The target was a UPF0033 domain-containing protein from Actinomycetota, and the sequence used may be one domain of it. Its site spanned two helices and a neighboring loop, forming a nonpolar patch edged with charged side chains. The binder was a 92-residue miniprotein. Nothing was measured: every structure and outcome here was computed.

Target sequence: MATELDCRGKRCPLPIIELSKKIKESELGQEVLLLSDDPATAADLTAWARMTGNEFKVISTDNFLITKSN

Starting binder: PITEKEVKEFLKEMRKAMKESKSAEELFKEFEKILKKFPDLSSELSDFFKNYIEEMLEFDSKEYEDDIEEWGKILVAIFKDRLEKALKEQNQ

Backbone model:
Amino acid sequence: MATELDCRGKRCPLPIIELSKKIKESELGQEVLLLSDDPATAADLTAWARMTGNEFKVISTDNFLITKSN
Amino acid sequence: PITEKEVKEFLKEMRKAMKESKSAEELFKEFEKILKKFPDLSSELSDFFKNYIEEMLEFDSKEYEDDIEEWGKILVAIFKDRLEKALKEQNQ
């Protein structure tokens, strides 16, 4: 259902850059599950989501669900 | 300590570099220069951004042409958010 993108072990901004590339390739409504353990991920993802008009939810520790809405 | 004026000038220079640069190499060289001009802001960002920019200066030209504007936008958005948070915390 959601496409998984595993960026654990990578430091920011790299998980956000990879996420953005994946979302650009995706169709509207498609979901990406981002796995990232860098402590800055949530903050940087918030900035990215605000800039792009996409949304995300924190599913659990180190797990973020992004839905392409723009 | 950092100031709102300094953050505004930094972001202005970063956005100008995005508009004027014609290649990923040029853009990331300008970002590196701007980070060096604002050392107190650079300390609020991380050494990882500096290292990442250096690595991107060596990437394959074929891959960067489609993504250069997007990568610049992502980095600037992250810089803005981190610096605005630092200003808010500093003013408490």
């Amino acid at each position: 259902m959601a496409t998984e993108l595993d960026c654990r072990g990578k430091r920011c901004p790299l998980p956000i850059i990879e996420l953005s590339k994946k979302i650009k390739e995706s169709e509207l409504g498609q979901e990406v599950l981002l796995l990232s353990d860098d402590p800055a991920t949530a903050a940087d993802l918030t900035a990215w989501a605000r800039m792009t008009g996409n949304e995300f939810k924190v599913i659990s520790t180190d797990n973020f669900l992004i839905t392409k809405s723009n | 300590p950092i100031t709102e004026k300094e953050v505004k000038e930094f972001l202005k220079e970063m956005r100008k570099a995005m508009k004027e640069s014609k290649s990923a190499e040029e853009l990331f060289k300008e970002f590196e220069k701007i980070l060096k001009k604002f050392p107190d802001l650079s300390s609020e960002l991380s050494d990882f951004f500096k290292n990442y920019i250096e690595e991107m200066l060596e990437f394959d030209s074929k891959e960067y042409e489609d993504d250069i504007e997007e990568w610049g936008k992502i980095l600037v958005a992250i810089f803005k958010d981190r610096l605005e948070k630092a200003l808010k915390e500093q003013n408490q």

The binder initially leaned on the target mainly with helix 5, aided by helix 3. Each design was made from the template, the best binder so far, and compared with it. Edits always name binder residues.

## Design 1

The edits were F49H+D66S+K85L. Binder F49 and D66 had no lasting hold on the target, and K85 only grazed target A43.

Predicted affinity fell, and the starting binder remained the template. None of the new side chains engaged the target consistently, so the contacts left the decline unexplained.

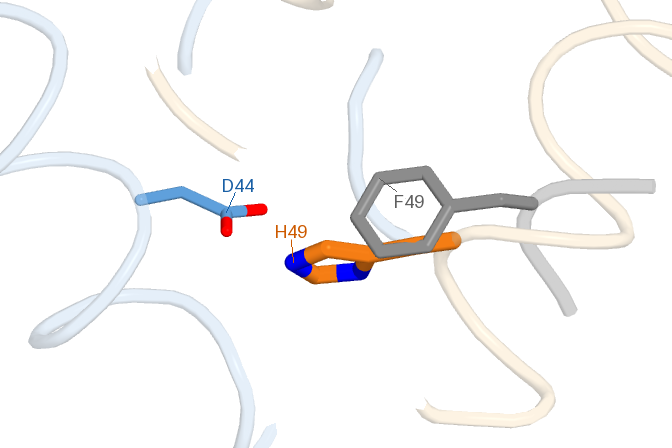
F49H near target D44, with the old binder overlaid on the new pose; close-ups show old side chains gray, new ones orange and target residues blue. These views use one predicted model apiece and draw its polar contacts as dashes; the discussion ignores those that don't recur across predictions.

## Design 2

In F48W+D66G+R82L, the replaced F48 had rested against target P13, D66 had been free of the target, and R82 had formed a salt bridge with target D44.

The calculation strongly disfavored this design, and the binder could not be placed reliably. Leucine cannot form a salt bridge, which offered one explanation, though the bulkier tryptophan or flexible glycine could also have contributed.

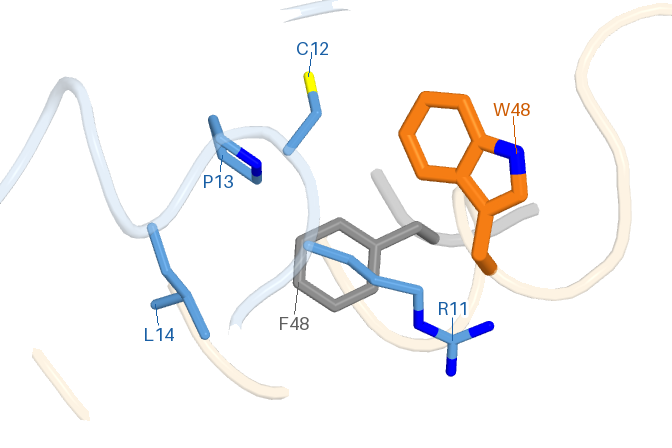
F48W beside target R11, C12, P13 and L14.

## Design 3

F48V+R82E+K85I altered the binder's contacts with target P13, D44 and, marginally, A43.

The predicted effect was strongly negative, with no dependable arrangement of the complex. Glutamate at binder position 82 would face the like charge of target D44, plausibly turning attraction into repulsion.

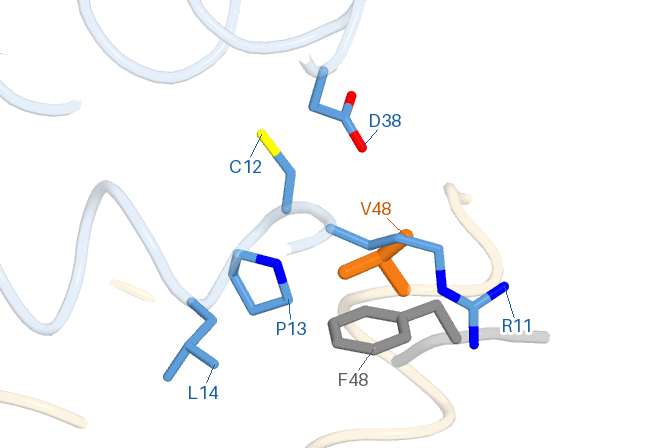
F48V near target R11, P13 and D38, with the variant overlaid on the earlier pose.

## Design 4

Next came I78V+R82Y+K85R. Binder I78 had nestled against target I16 and D44, beside the R82 salt bridge and the faint contact of K85 with target A43.

This was a much poorer predicted binder, and its position was uncertain. Valine offers less nonpolar surface and tyrosine has no positive charge, so two adjacent contacts may have weakened together.

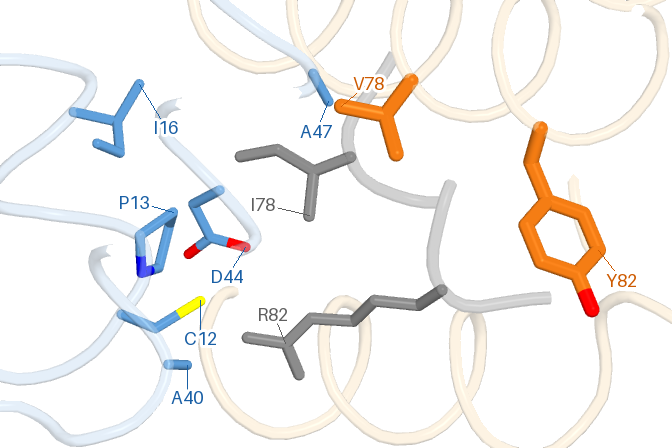
I78V and R82Y among target P13, I16, D44 and A47.

## Design 5

F48D+F49H+K85R replaced the ring against target P13, a ring with no regular target partner, and the lysine skimming target A43.

Predicted affinity was essentially unchanged, and the template stayed. Binder D48 made a salt bridge with target R11, while H49 brushed target D44 and R85 brushed A43. Elsewhere, binder Y64 gained a contact with target L14, and L75 lost its contact with P13. Gains and losses may have cancelled, but F48 appeared replaceable in this combination.

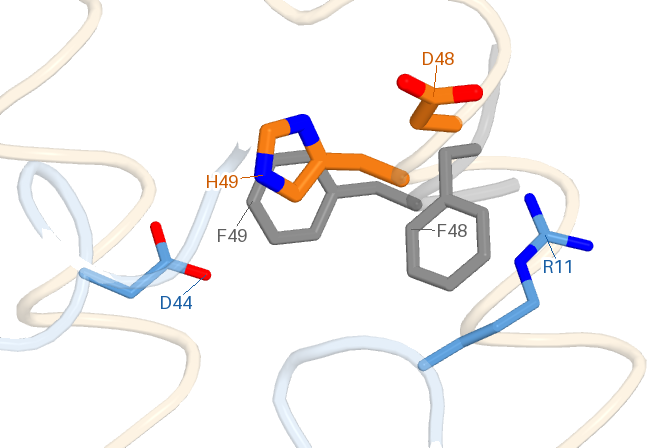
F48D and F49H with target R11 and D44, the old binder overlaid on the new pose.

## Design 6

D67N+I74F+R82Y changed both salt-bridging residues, partners of target K24 and D44 respectively, along with I74, which had lain against target I17 and W48.

The design came out far behind in the prediction, without a trustworthy placement. Two charge pairs were removed, and phenylalanine may have crowded the nonpolar patch.

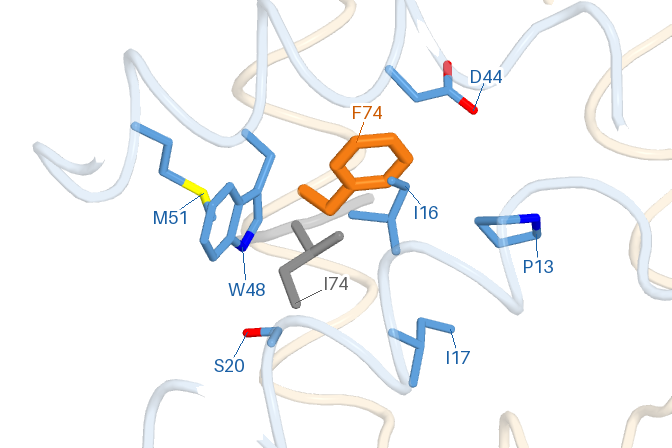
I74F surrounded by target I16, I17, W48 and M51.

## Design 7

The edits were F49Y+E70Q+A77P. Binder F49 had no consistent partner, E70 had hydrogen-bonded to target S20, and A77 had sat against target M51.

Predicted affinity fell sharply, and the binding geometry was unresolved. Proline lacks the backbone hydrogen that helices rely on, so it may have distorted helix 5.

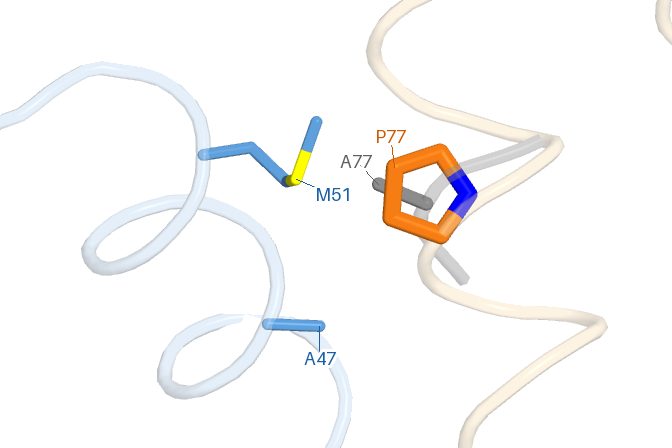
A77P next to target A47 and M51.

## Design 8

F49I+Y52R+A77P again changed the uninvolved F49 and the alanine against target M51. It also replaced Y52, which had covered target P13 and I17.

The calculation disfavored it and gave no reliable complex. Besides the proline, a charged arginine over nonpolar surface was a likely liability.

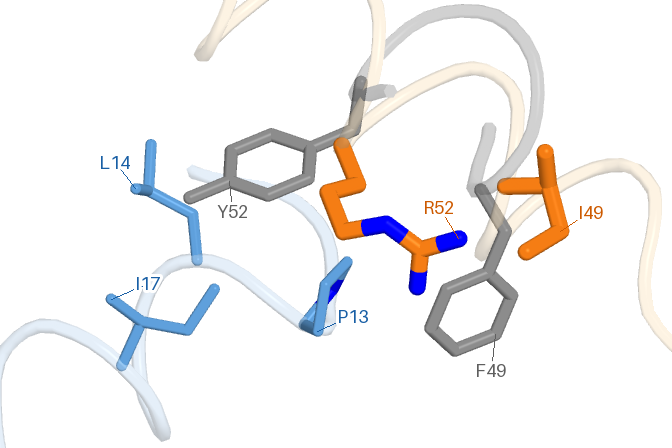
Y52R and F49I near target P13, L14 and I17, with the variant overlaid on the earlier pose.

## Design 9

Y52F+L75I+I78Y involved two binder residues touching target P13, with Y52 also reaching I17, and the isoleucine against target I16 and D44.

The predicted effect was negative, and the binder's location was doubtful. The first two edits were chemically modest, so the large ring at binder position 78 was a reasonable, unproven suspect.

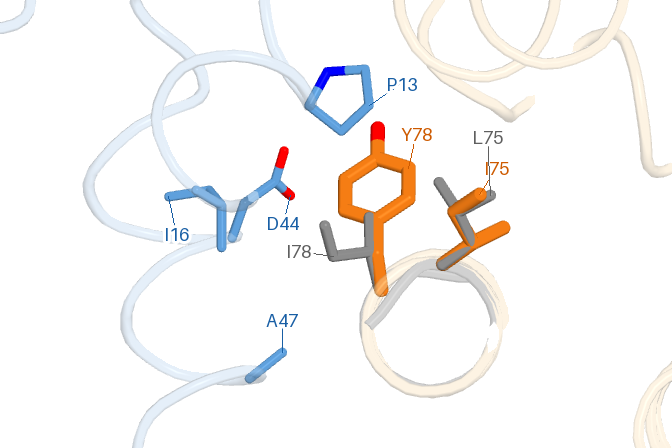
I78Y and L75I by target P13, I16 and D44, with the variant overlaid on the earlier pose.

## Design 10

In I74T+I78N+D81E, the two isoleucines had together contacted target I16, I17, D44 and W48. Binder D81 had touched target A47 and paired with R50.

The result was a far poorer predicted binder with no secure placement. Polar replacements probably covered the nonpolar patch badly, and the longer glutamate kept the charge but perhaps not the geometry.

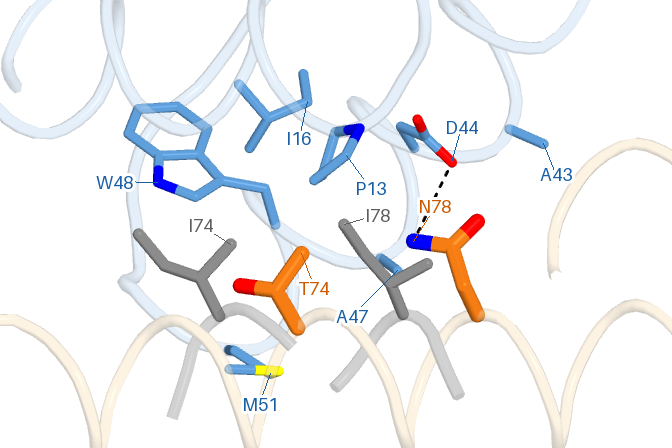
I78N and I74T facing target I16, D44, W48 and M51.

## Design 11

Y52V+I78Y+D81Y changed the residues meeting target P13 and I17, I16 and D44, and A47 and R50, respectively.

Predicted affinity dropped steeply, leaving the interface undefined. Two tyrosines on adjacent helical turns may have been too bulky, and target R50 lost its acidic partner.

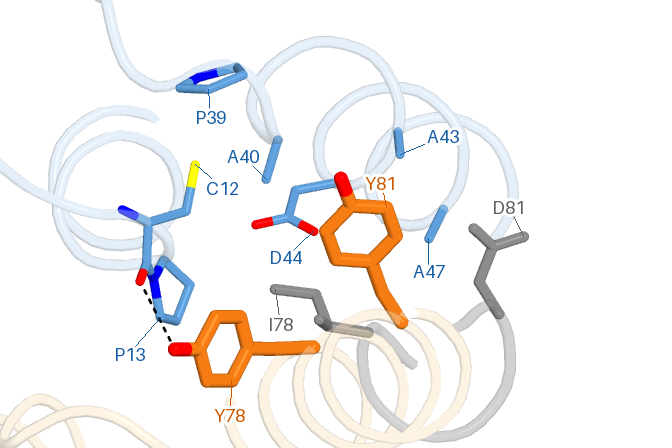
I78Y and D81Y near target P13, A43, D44 and A47.

## Design 12

K73S+D81S+R82M replaced a lysine lying along target M51 and the residues bridging to target R50 and D44.

It finished far behind the template in the prediction, with an uncertain orientation. Removing both neighboring charge pairs may have loosened this end of helix 5, while serine offered target M51 little surface.

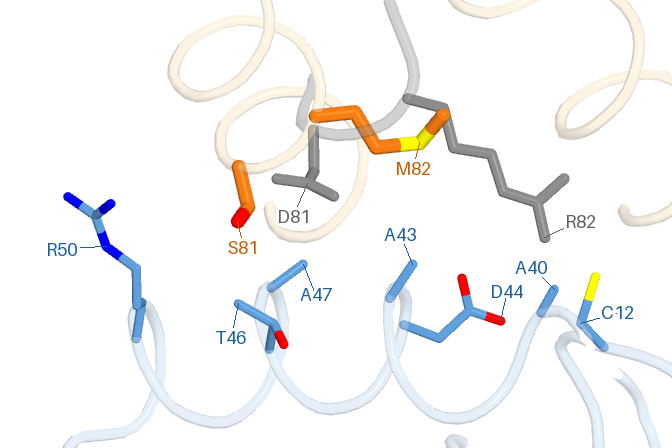
D81S and R82M opposite target D44, A47 and R50.

## Design 13

The edits were F48R+E70R+I74L. The old side chains had met target P13, S20, and I17 and W48, respectively.

The predicted effect was heavily negative, and no credible arrangement emerged. The new arginines could have been repelled by target R11, K21 or K24, and leucine branches differently from isoleucine.

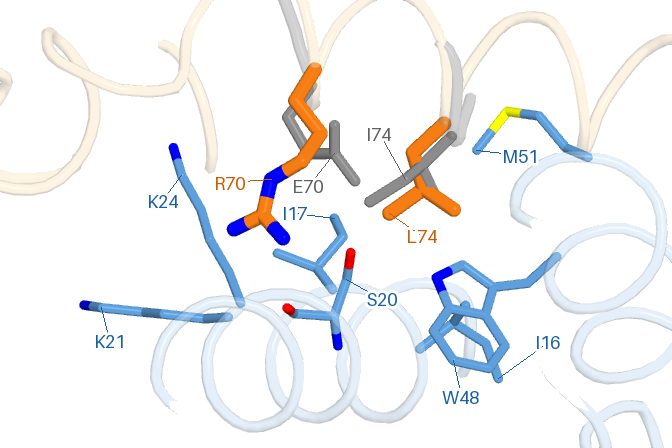
I74L and E70R near target I17, S20, K21, K24 and W48, with the variant overlaid on the earlier pose.

## Design 14

E70P+I78L+R82I altered the hydrogen bond to target S20, the contact with I16 and D44, and the salt bridge to D44.

The calculation strongly disfavored the combination and could not position it with confidence. A helical proline and a missing charge pair were both plausible causes, so leucine could not be judged separately.

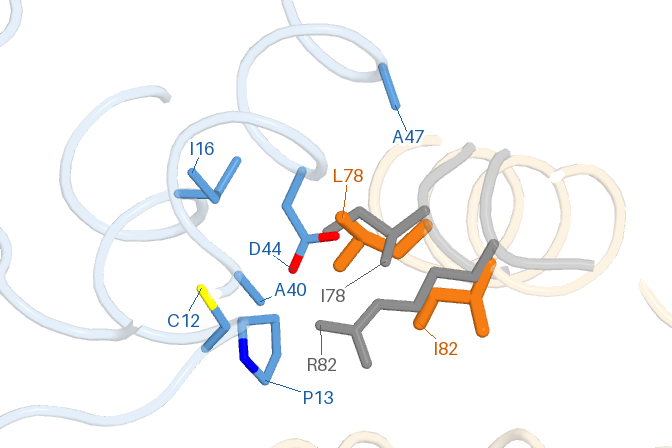
I78L and R82I beside target I16, A40, D44 and A47.

## Design 15

F48L+E70Q+I78V changed the binder residues touching target P13, S20, and I16 and D44, respectively.

Predicted affinity fell a long way, and the placement was unreliable. These edits were all conservative and left the salt-bridging residues intact. A need for a close fit at binder position 78 would agree with the other designs edited there, though none isolated it.

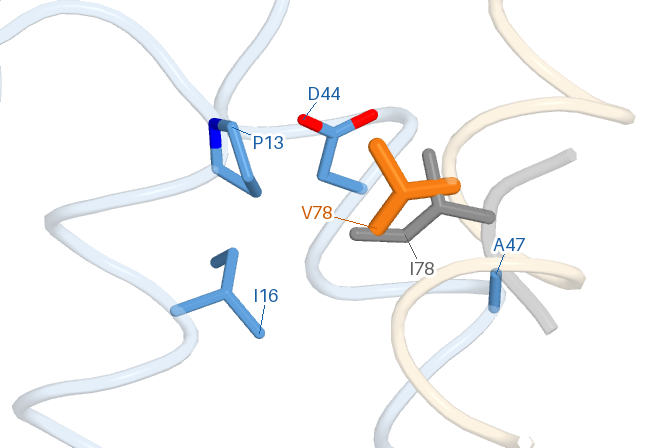
I78V with target P13, I16, D44 and A47.

## Design 16

In Y52L+L75M+K85E, binder Y52 had covered target P13 and I17, L75 had touched P13, and K85 had grazed A43.

Predicted affinity rose, and this design became the template, carrying all three edits forward. Binder L52 kept the contact with target P13, M75 lightly brushed P13 and I17, and E85 had no lasting partner. Binder D81 lost its contact with target A47. These thinner contacts did not explain the gain, and no single edit could be credited.

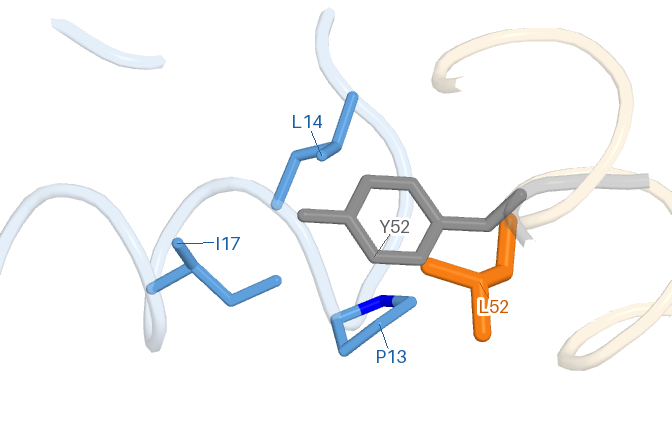
Y52L near target P13, L14 and I17.

## Design 17

The edits were L52F+Y64F+R82W. In the new template, binder L52 touched target P13, Y64 touched K21, and R82 still paired with D44.

This was a much poorer predicted binder, lacking a dependable orientation, and the template stayed. As with every earlier replacement of R82, loss of the salt bridge was a likely contributor.

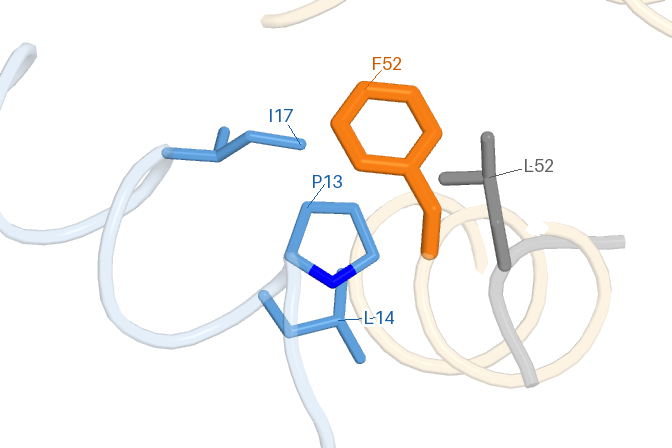
L52F near target P13, L14 and I17, with the variant overlaid on the earlier pose.

## Design 18

L52Y+E55R+W71I restored the original tyrosine and changed two further residues. Binder L52 had contacted target P13, E55 had contacted L14, and W71 had lain against I17 and S20.

The design came out far ahead in the prediction and became the template. The binder shifted, and Y52 now met target C12, P13 and D44, hydrogen-bonding to D44. Binder R55 hydrogen-bonded to the backbone of target C12 and lay against R11 despite their like charges, while I71 kept the contact with I17.

Elsewhere, binder M56 gained target P13 and I17, F59 gained L14, and F48 left P13. The smaller residue at position 71 may have let helix 3 settle against the target's loop, but the three edits were not separated.

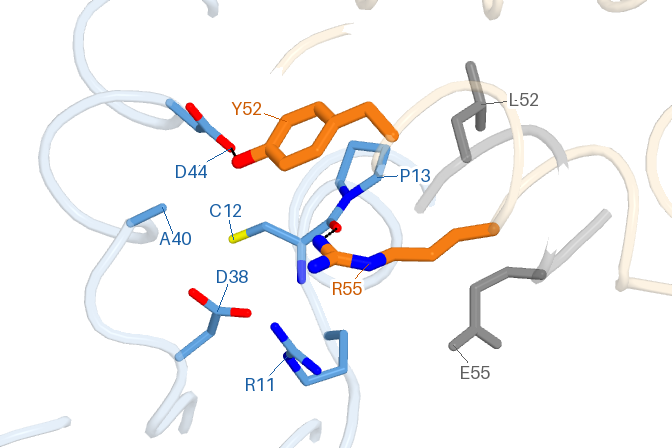
L52Y and E55R with target R11, C12, P13 and D44, the old binder overlaid on the new pose.

## What the predictions favor

Design 18 was the best overall, carrying E55R+W71I+L75M+K85E relative to the start. It was a far better predicted binder, with a confidently modelled interface.

Final binder: PITEKEVKEFLKEMRKAMKESKSAEELFKEFEKILKKFPDLSSELSDFFKNYIERMLEFDSKEYEDDIEEIGKIMVAIFKDRLEEALKEQNQ

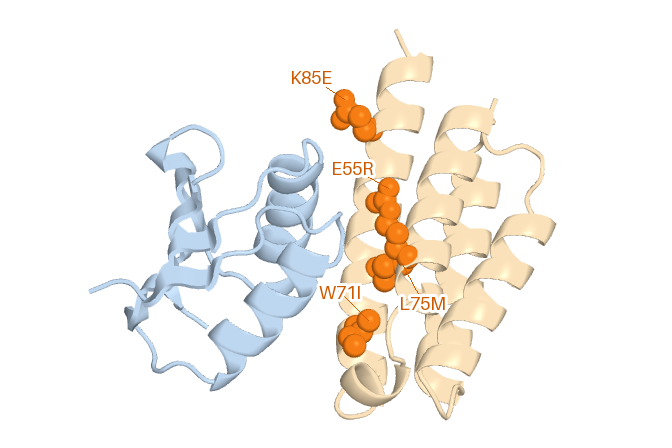
The final complex, with the target pale blue, the binder pale orange and side chains that differ from the start as orange spheres.

The predictions favored nonpolar cover over the target's central patch. Binder M56, F59, Y64, I71 and M75 covered target P13, L14 and I17, while I74 met I16, I17 and W48, and I78 met D44. Binder A77 and the long side chain of K73 lay against target M51.

Around that core, they favored complementary charges: binder D67 with target K24, D81 with R50, and R82 with D44. The best design added hydrogen bonds from binder Y52 to target D44 and from R55 to the backbone of target C12. Binder positions 48 and 85 appeared more tolerant.

The calculation disfavored every design that replaced binder I74, I78, D81 or R82, or put proline in helix 5. Designs that changed E70 also fell behind, although its hydrogen bond was absent from the final interface. Because edits always came in threes, these patterns remain inferences, but they favor an unbroken helix 5 that keeps isoleucine at 74 and 78, aspartate at 81 and arginine at 82.